# Minibinder contacts with a Listeria minor capsid protein

The binder covers a surface of the Listeria minor capsid protein formed by a largely nonpolar N-terminal segment, a group of strands bearing aromatic and charged side chains, and an adjoining loop. Every structure and effect described here is predicted, and none comes from a binding measurement.

Target sequence: MRLPKIPKNMLVDTFVYEEFIDEDRYGKATYKAPVLVKYVRIDRTLAFSRDASETKIMANATIYCYADHTTPFPAFIERSKITYDEKEAILQSASSFSHPYRAETWSYELKVI

Starting binder sequence: GKKFTEKEFEKIIDAFYDVVDALENGDSDETIKKKMKKFAELLAILKKYGAEKLFEYLKRLLKFYIKFR

Computed backbone of the complex, before any changes:
Amino acid sequence: MRLPKIPKNMLVDTFVYEEFIDEDRYGKATYKAPVLVKYVRIDRTLAFSRDASETKIMANATIYCYADHTTPFPAFIERSKITYDEKEAILQSASSFSHPYRAETWSYELKVI
Amino acid sequence: GKKFTEKEFEKIIDAFYDVVDALENGDSDETIKKKMKKFAELLAILKKYGAEKLFEYLKRLLKFYIKFR
Repeated sequence: MRLPKIPKNMLVDTFVYEEFIDEDRYGKATYKAPVLVKYVRIDRTLAFSRDASETKIMANATIYCYADHTTPFPAFIERSKITYDEKEAILQSASSFSHPYRAETWSYELKVI
Repeated sequence: GKKFTEKEFEKIIDAFYDVVDALENGDSDETIKKKMKKFAELLAILKKYGAEKLFEYLKRLLKFYIKFR
């Protein structure tokens, strides 16, 4: 049985990923070398706080990644640095979703701040 | 016990693509709702067979199409 897949031509975005390693003795984050992640889709819709009296941006974007096309496709690590649209952001939440037939991740939703 | 037949799979995938086509073609809200209802009824079959991961996979694909239509 053949599963439908996201068309590659809908994955028009890229981002630069610097995987979080650890904090040094001074509390400063350290990162792996940058890699360019291709064939993703970025929803640039801002998420705001529930409390409208103090409007705050709670997430700047959500990045959709799919194992079938996204290259590279690492296990994305929260606290990693993500650069898109010439903006640096931090990966706040990496939601992974399991493949229906294989013991592997088929997609991620990456929320960045 | 019951097994998920190839014909049942094909019906669900056809209903999935009917919704996708309606979204891409800019069909009326009424047409999209009708096709979504048919797809949802067929998805209930997946849950009866215990194919929860396939159900979640198809639902997530459709979410993507709706978001980026």

The 69-residue binder has three helices. Helix 3 supplies most of the starting interface, and helix 1 meets the target's N-terminus. Each design mutates the best binder so far, called the working design, and is compared with it. Its mutations arrive together, so explanations are inferences. Residues belong to the binder unless identified as the target's.

## Helix 3 across the target surface

Relative to the starting binder, the combination Y57L, R60Q, L61D and F68Y seems to strongly disfavor complex formation. No reliable pose emerges, so only the original contacts are informative. Y57 donates a hydrogen bond to the backbone of target P4, R60 pairs with target E109, and F68 rests on target R41, I42, D43 and Y64. L61 lies against target P4, I6 and W106, nonpolar neighbors that probably suit aspartate poorly.

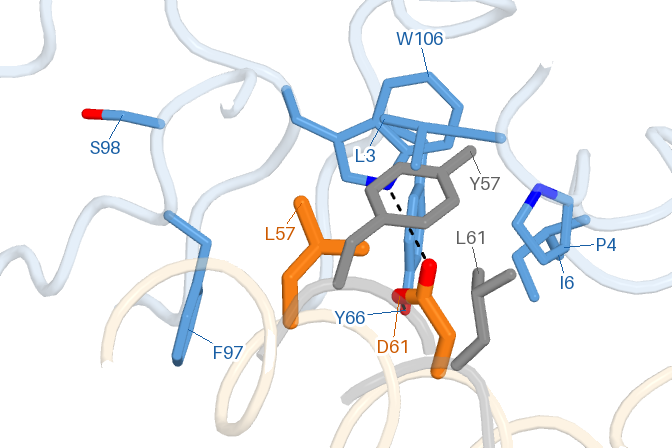
Y57L and L61D near target P4, I6 and W106, with old side chains in gray, new ones in orange and target residues in blue. Throughout, dashed lines are the polar contacts of just the one model drawn; the text follows the consensus of the predictions, so the two can differ.

As a result of I13V, V20I, L54P and L61A, predicted affinity decreases. V13 still meets target P4, and position 20 stays off the interface. A61 only grazes target I6 and W106, where leucine packed firmly. P54 contacts target P100 and Y101, but proline lacks a backbone NH and may strain helix 3.

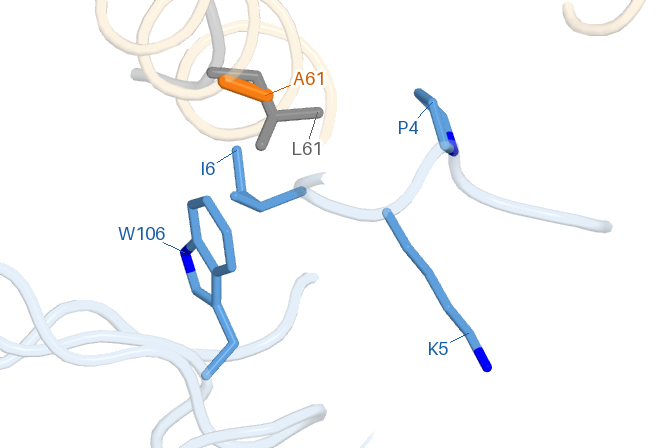
L61A beside target P4, I6 and W106.

The K53Q, Y57L, K67Q and F68N variant is predicted to be severely impaired in binding. Q53 stays on target P100, but L57 gives up target L3 and the backbone hydrogen bond. Q67 trades a salt bridge with target D43 for a hydrogen bond to target Y64, and N68 retains only target R41, to which it hydrogen-bonds. The new polar contacts apparently cannot replace the lost rings and charge pair.

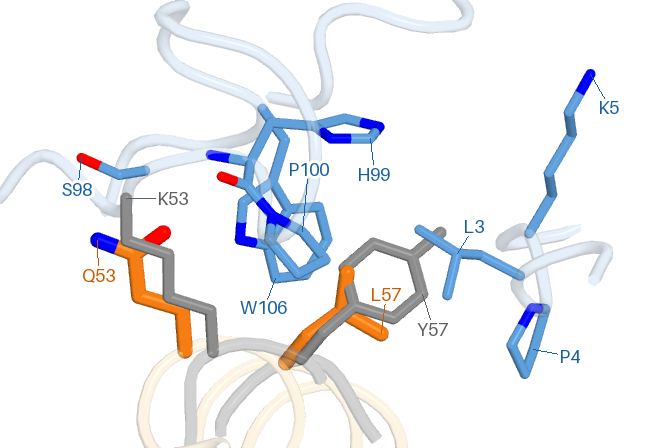
Y57L and K53Q with target L3, P4, P100 and W106.

With K53M, R60I, F64I and Y65F, the modelled affinity is lowered. M53 adds contact with target S98, and F65 stays on target P7 and M10. I60 still lies on target F97 and W106 but cannot pair with target E109. F64 spans target I6, M10, L11, R41, Y64 and Y66, whereas isoleucine reaches only target I6 and Y64, suggesting that this site needs a broad ring.

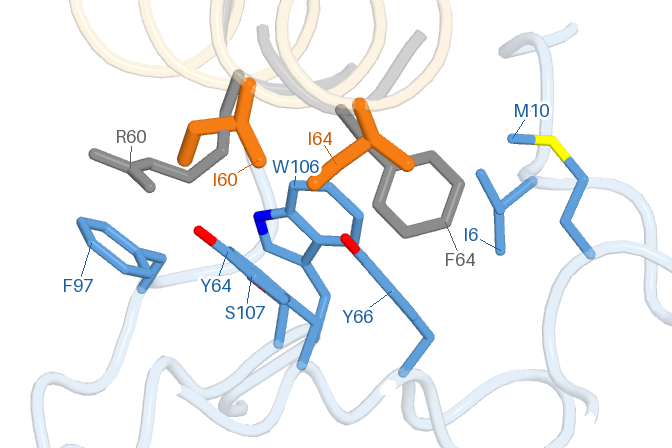
F64I and R60I among target I6, Y64, Y66, F97 and W106.

Together, Y57H, R60S, K63L and F68Y are predicted to weigh heavily against complex formation. H57 preserves the packing but not the bond to target P4. R60 and K63 both form salt bridges with target E109, and their replacements remove both, perhaps leaving that carboxylate poorly compensated. Y68 gains hydrogen bonds to target R41 and D43 without rescuing the design.

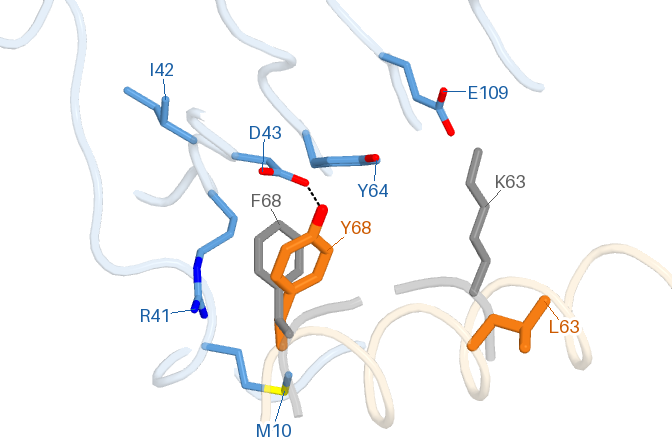
F68Y and K63L with target R41, D43, Y64 and E109.

## The target's N-terminal segment and neighboring strands

Following F9L, K53L, L61N and Y65Q, computed affinity increases. L9 keeps target M1 while releasing target R2, and L53 covers target S98 as well as P100. N61 gives up packing on target P4 and W106, but stays against target I6 and hydrogen-bonds to the target P4 backbone. Q65 maintains contact with target P7 and M10.

Nearby, L54 settles onto target L3 and P100, and Y57 now packs against target P4. A neutral amide satisfying an exposed backbone group, together with better nonpolar packing, plausibly explains the gain. All four mutations enter the working design.

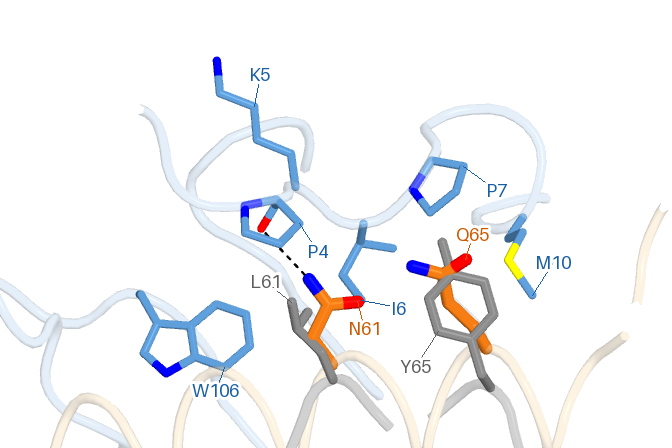
L61N and Y65Q along target P4, I6, P7 and M10.

For the L9K, Y57F, F64L and R69K variant, predicted binding is greatly impaired. K9 still touches target M1, and position 69 loses only a marginal contact with target M10. More tellingly, F57 lacks the hydroxyl that bonds to target P4, and L64 contacts only target Y64 and Y66. N61 also leaves target I6, so the hold on the N-terminal segment appears to loosen.

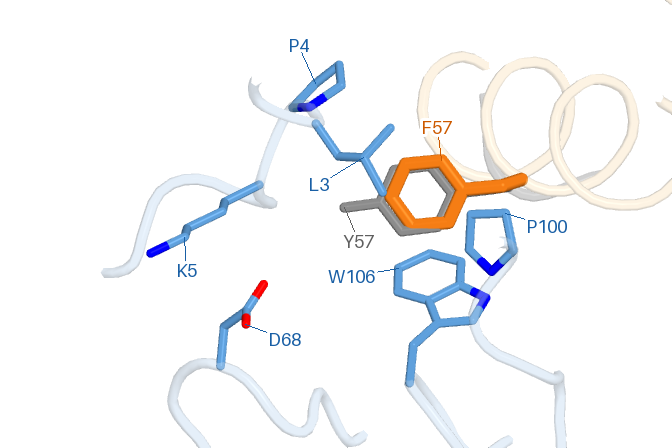
Y57F beside target L3, P4, P100 and W106.

Consider F4L, I13L, D18S and T31I. The expected affinity is essentially neither raised nor lowered. Leucine at position 13 covers target M1 and P4 as isoleucine does, consistent with a site that accepts either shape. The other positions make no lasting target contact, and the mutations are not carried forward.

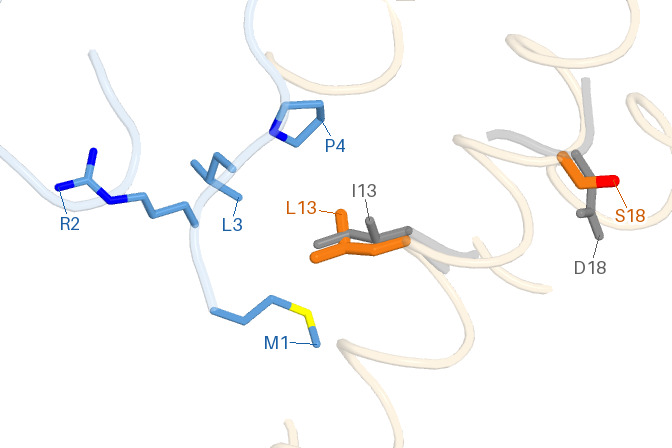
I13L and D18S, shown with target M1 through P4.

The set L9V, Y17H, N61D and F64Y seems to disfavor complex formation. V9 retains target M1, but H17 nearly loses target P4. D61 forfeits the backbone hydrogen bond, as expected if asparagine acts as the donor. Y64 of the binder reaches target W106 and hydrogen-bonds to target E109, yet leaves target M10, L11 and R41, so its hydroxyl may draw the ring out of place.

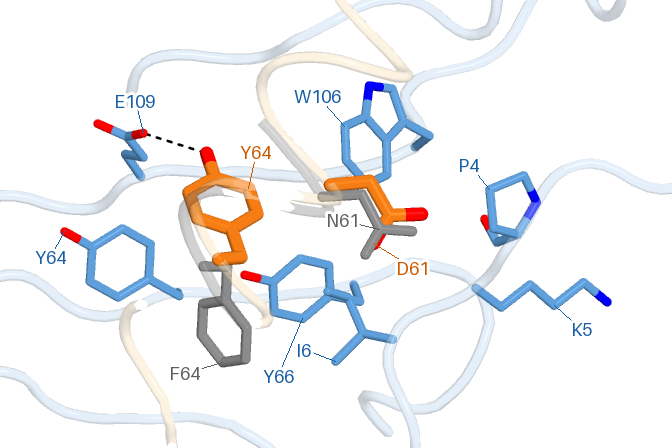
F64Y and N61D with target P4, I6, Y64, W106 and E109.

With E6R, L54T, N61Y and Q65H, predicted affinity decreases sharply. R6 loses a faint contact with target M1, T54 only brushes target L3, P100 and Y101, and H65 leaves target M10. Y61 packs along target P4, K5 and I6 without the backbone hydrogen bond. I13, F16 and Y17 all lose target P4, possibly because the bulky ring crowds helix 1 away.

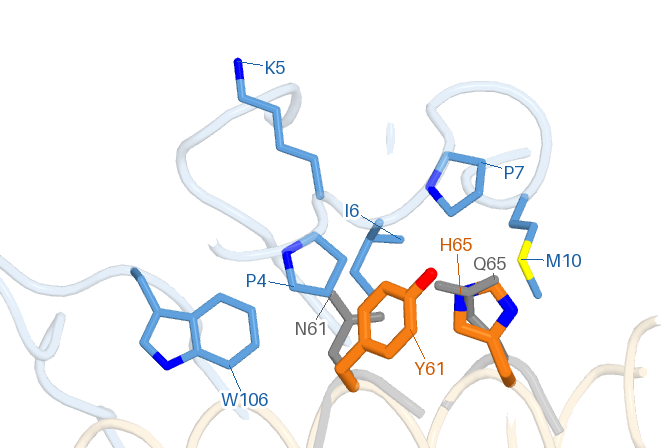
N61Y and Q65H along target P4, K5, I6, P7 and M10.

## Helix 1 and positions outside the contact surface

The V20A, L23I, F55Y and L62I variant is predicted to have improved binding. None of these positions in helices 1 and 3 contacts the target consistently, before or after, so contacts do not explain the result. Altered packing within the binder is one possibility. This becomes the working design.

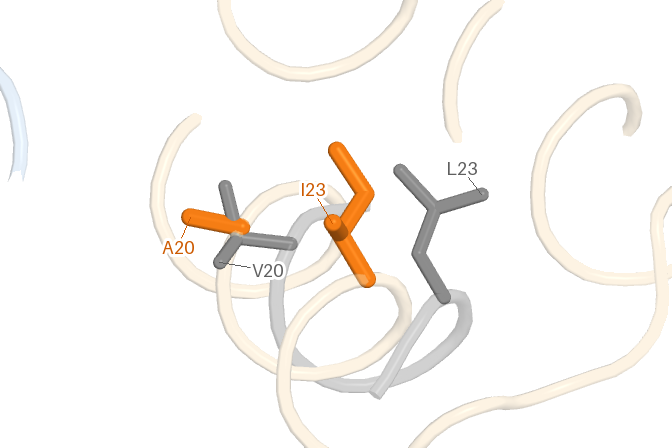
V20A and L23I, with no target residue close enough to be drawn.

Consider next K2N, E6D, E10D and K11E. The modelled affinity stays about level. The shorter D10 no longer reaches target M1, and L54 loses target L3, while the other mutated positions remain off the interface. These contacts appear individually dispensable here, and the working design is kept.

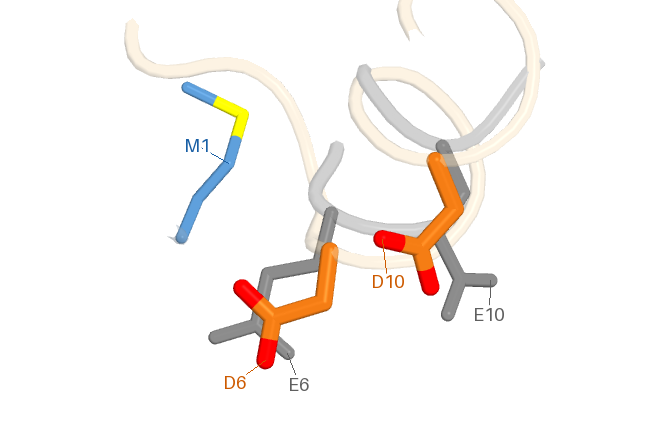
E10D and E6D near target M1.

Combining L9F, E10Q, L58D and N61S appears to strongly disfavor complex formation. The variant cannot be placed with confidence, so its contacts are unknown. In the working design, L9 and E10 touch target M1, L58 packs against target P4, and N61 bonds to that proline's backbone. A carboxylate at nonpolar position 58 is a plausible liability, and serine may be too short to substitute for N61.

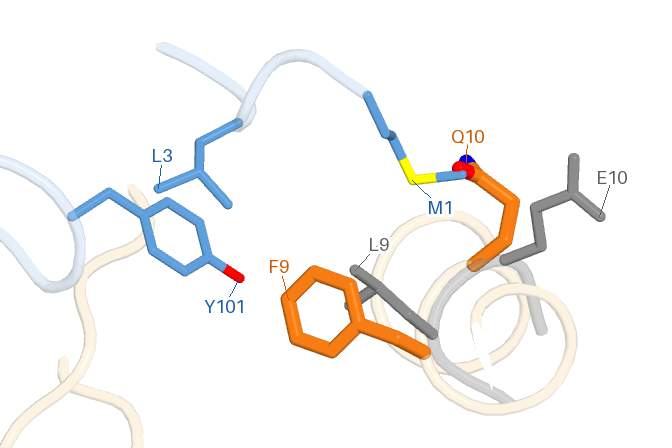
L9F and E10Q near target M1, L3 and Y101, with the variant overlaid on the working design's pose.

## The strand face and its flanking loops

After R60H, F64Y, Q65F and K67R, computed affinity decreases. F65 keeps target P7 and M10, and R67 keeps the salt bridge to target D43. H60 hydrogen-bonds to target Y66 but no longer pairs with target E109. Tyrosine at position 64 contacts only target Y64, and the hydrogen bond from N61 moves from target P4 to target I6. Tyrosine again seems unable to seat as phenylalanine does.

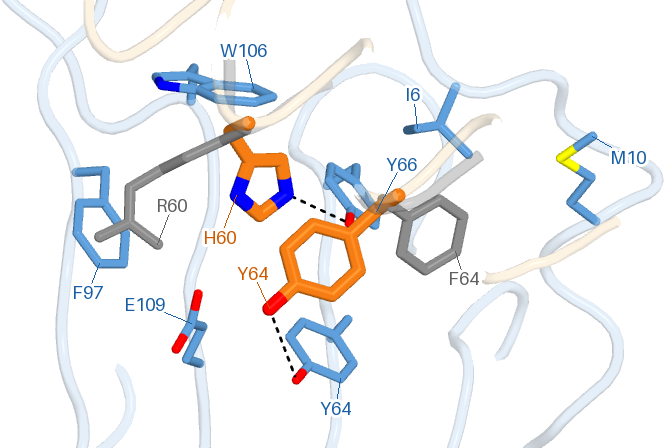
F64Y and R60H among target I6, Y64, Y66, W106 and E109.

Predicted binding of the E10Q, F16D, L54F and F68L variant is badly impaired. Q10 has little contact with target M1, and L53 and K67 lose packing on target S98 and D43, respectively. Yet D16, F54 and L68 keep their predecessors' partners, and L68 adds a backbone hydrogen bond to target R41. The contacts hardly account for so large a drop, although a charge at position 16, against target P4, may be costly.

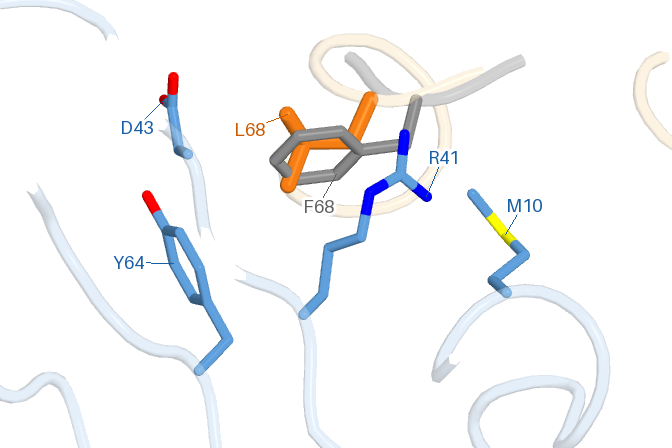
F68L beside target R41, D43 and Y64.

With Y57F, R60D, K67R and F68Y in place, the expected affinity is lowered. F57 retains the packing but loses the backbone hydrogen bond. D60 scarcely reaches target F97 and W106, and reverses the charge that paired with target E109. R67 preserves the salt bridge to target D43 and Y68 adds a hydrogen bond to it, which apparently does not compensate.

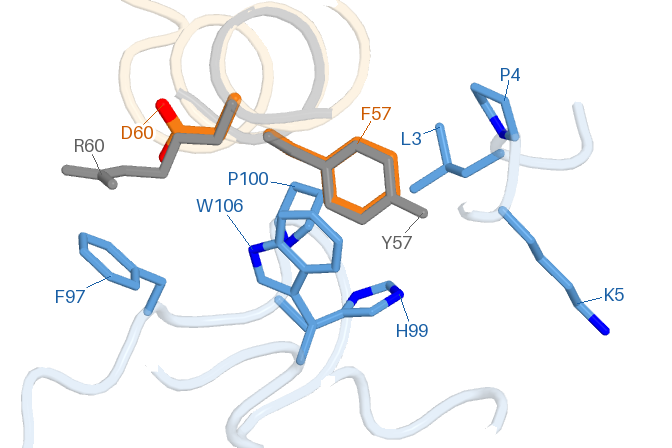
Y57F and R60D with target L3, P4, F97, P100 and W106.

The mutations F16M, L54A, Q65E and R69H seem to disfavor complex formation by a wide margin. M16 still meets target P4, and position 69 remains marginal. A54 loses target L3 and only skims target P100 and Y101, while E65 leaves target M10. Reduced nonpolar coverage at both sites may contribute.

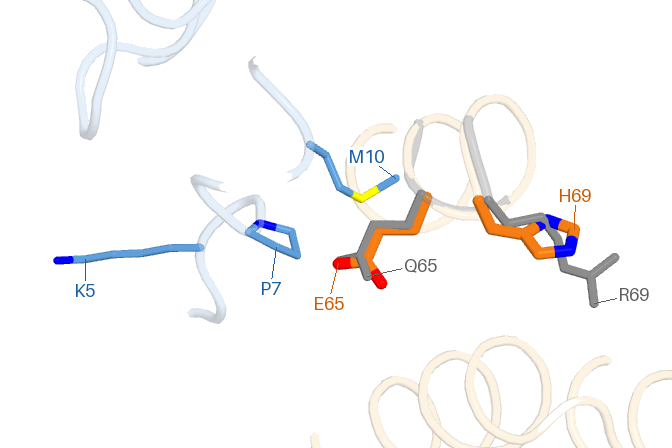
Q65E and R69H near target K5, P7 and M10.

## The complete interface

The best design overall carries F9L, K53L, L61N and Y65Q together with V20A, L23I, F55Y and L62I. It is predicted to bind better than the starting binder, and its interface is modelled with confidence.

Final binder sequence: GKKFTEKELEKIIDAFYDVADAIENGDSDETIKKKMKKFAELLAILKKYGAELLYEYLKRNIKFQIKFR

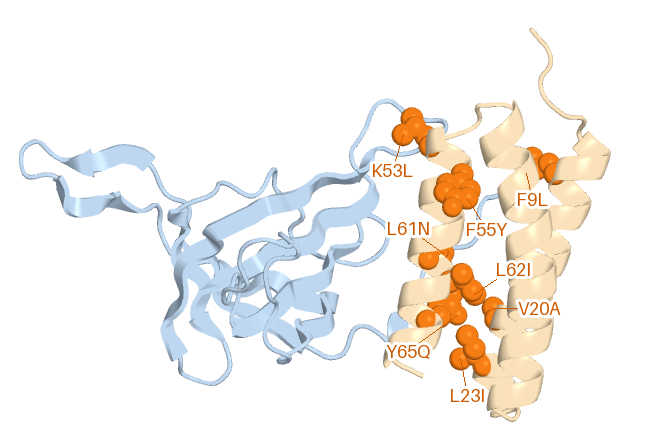
The final complex, with the target in pale blue, the binder in pale orange and side chains that differ from the start as orange spheres.

The predictions favor a binder that surrounds target P4 with nonpolar side chains at positions 13, 16 and 58 and the ring of Y17, while Y57 and N61 hydrogen-bond to its backbone. They favor leucines at 53 and 54 beside target P100, and glutamine at 65 over target P7 and M10. On the strands, they favor phenylalanines at 64 and 68, a long cationic R60 that lies on target F97 and W106 and pairs with target E109, and a positive charge at 67 for target D43.

Although no mutation is tested alone, the predictions argue against acidic residues at 16, 58, 60 and 61, removal of the Y57 hydroxyl, small residues or proline at 54, and aliphatic residues or tyrosine at 64. Extra hydrogen bonds at the strands do not appear to repay the loss of packing or salt bridges.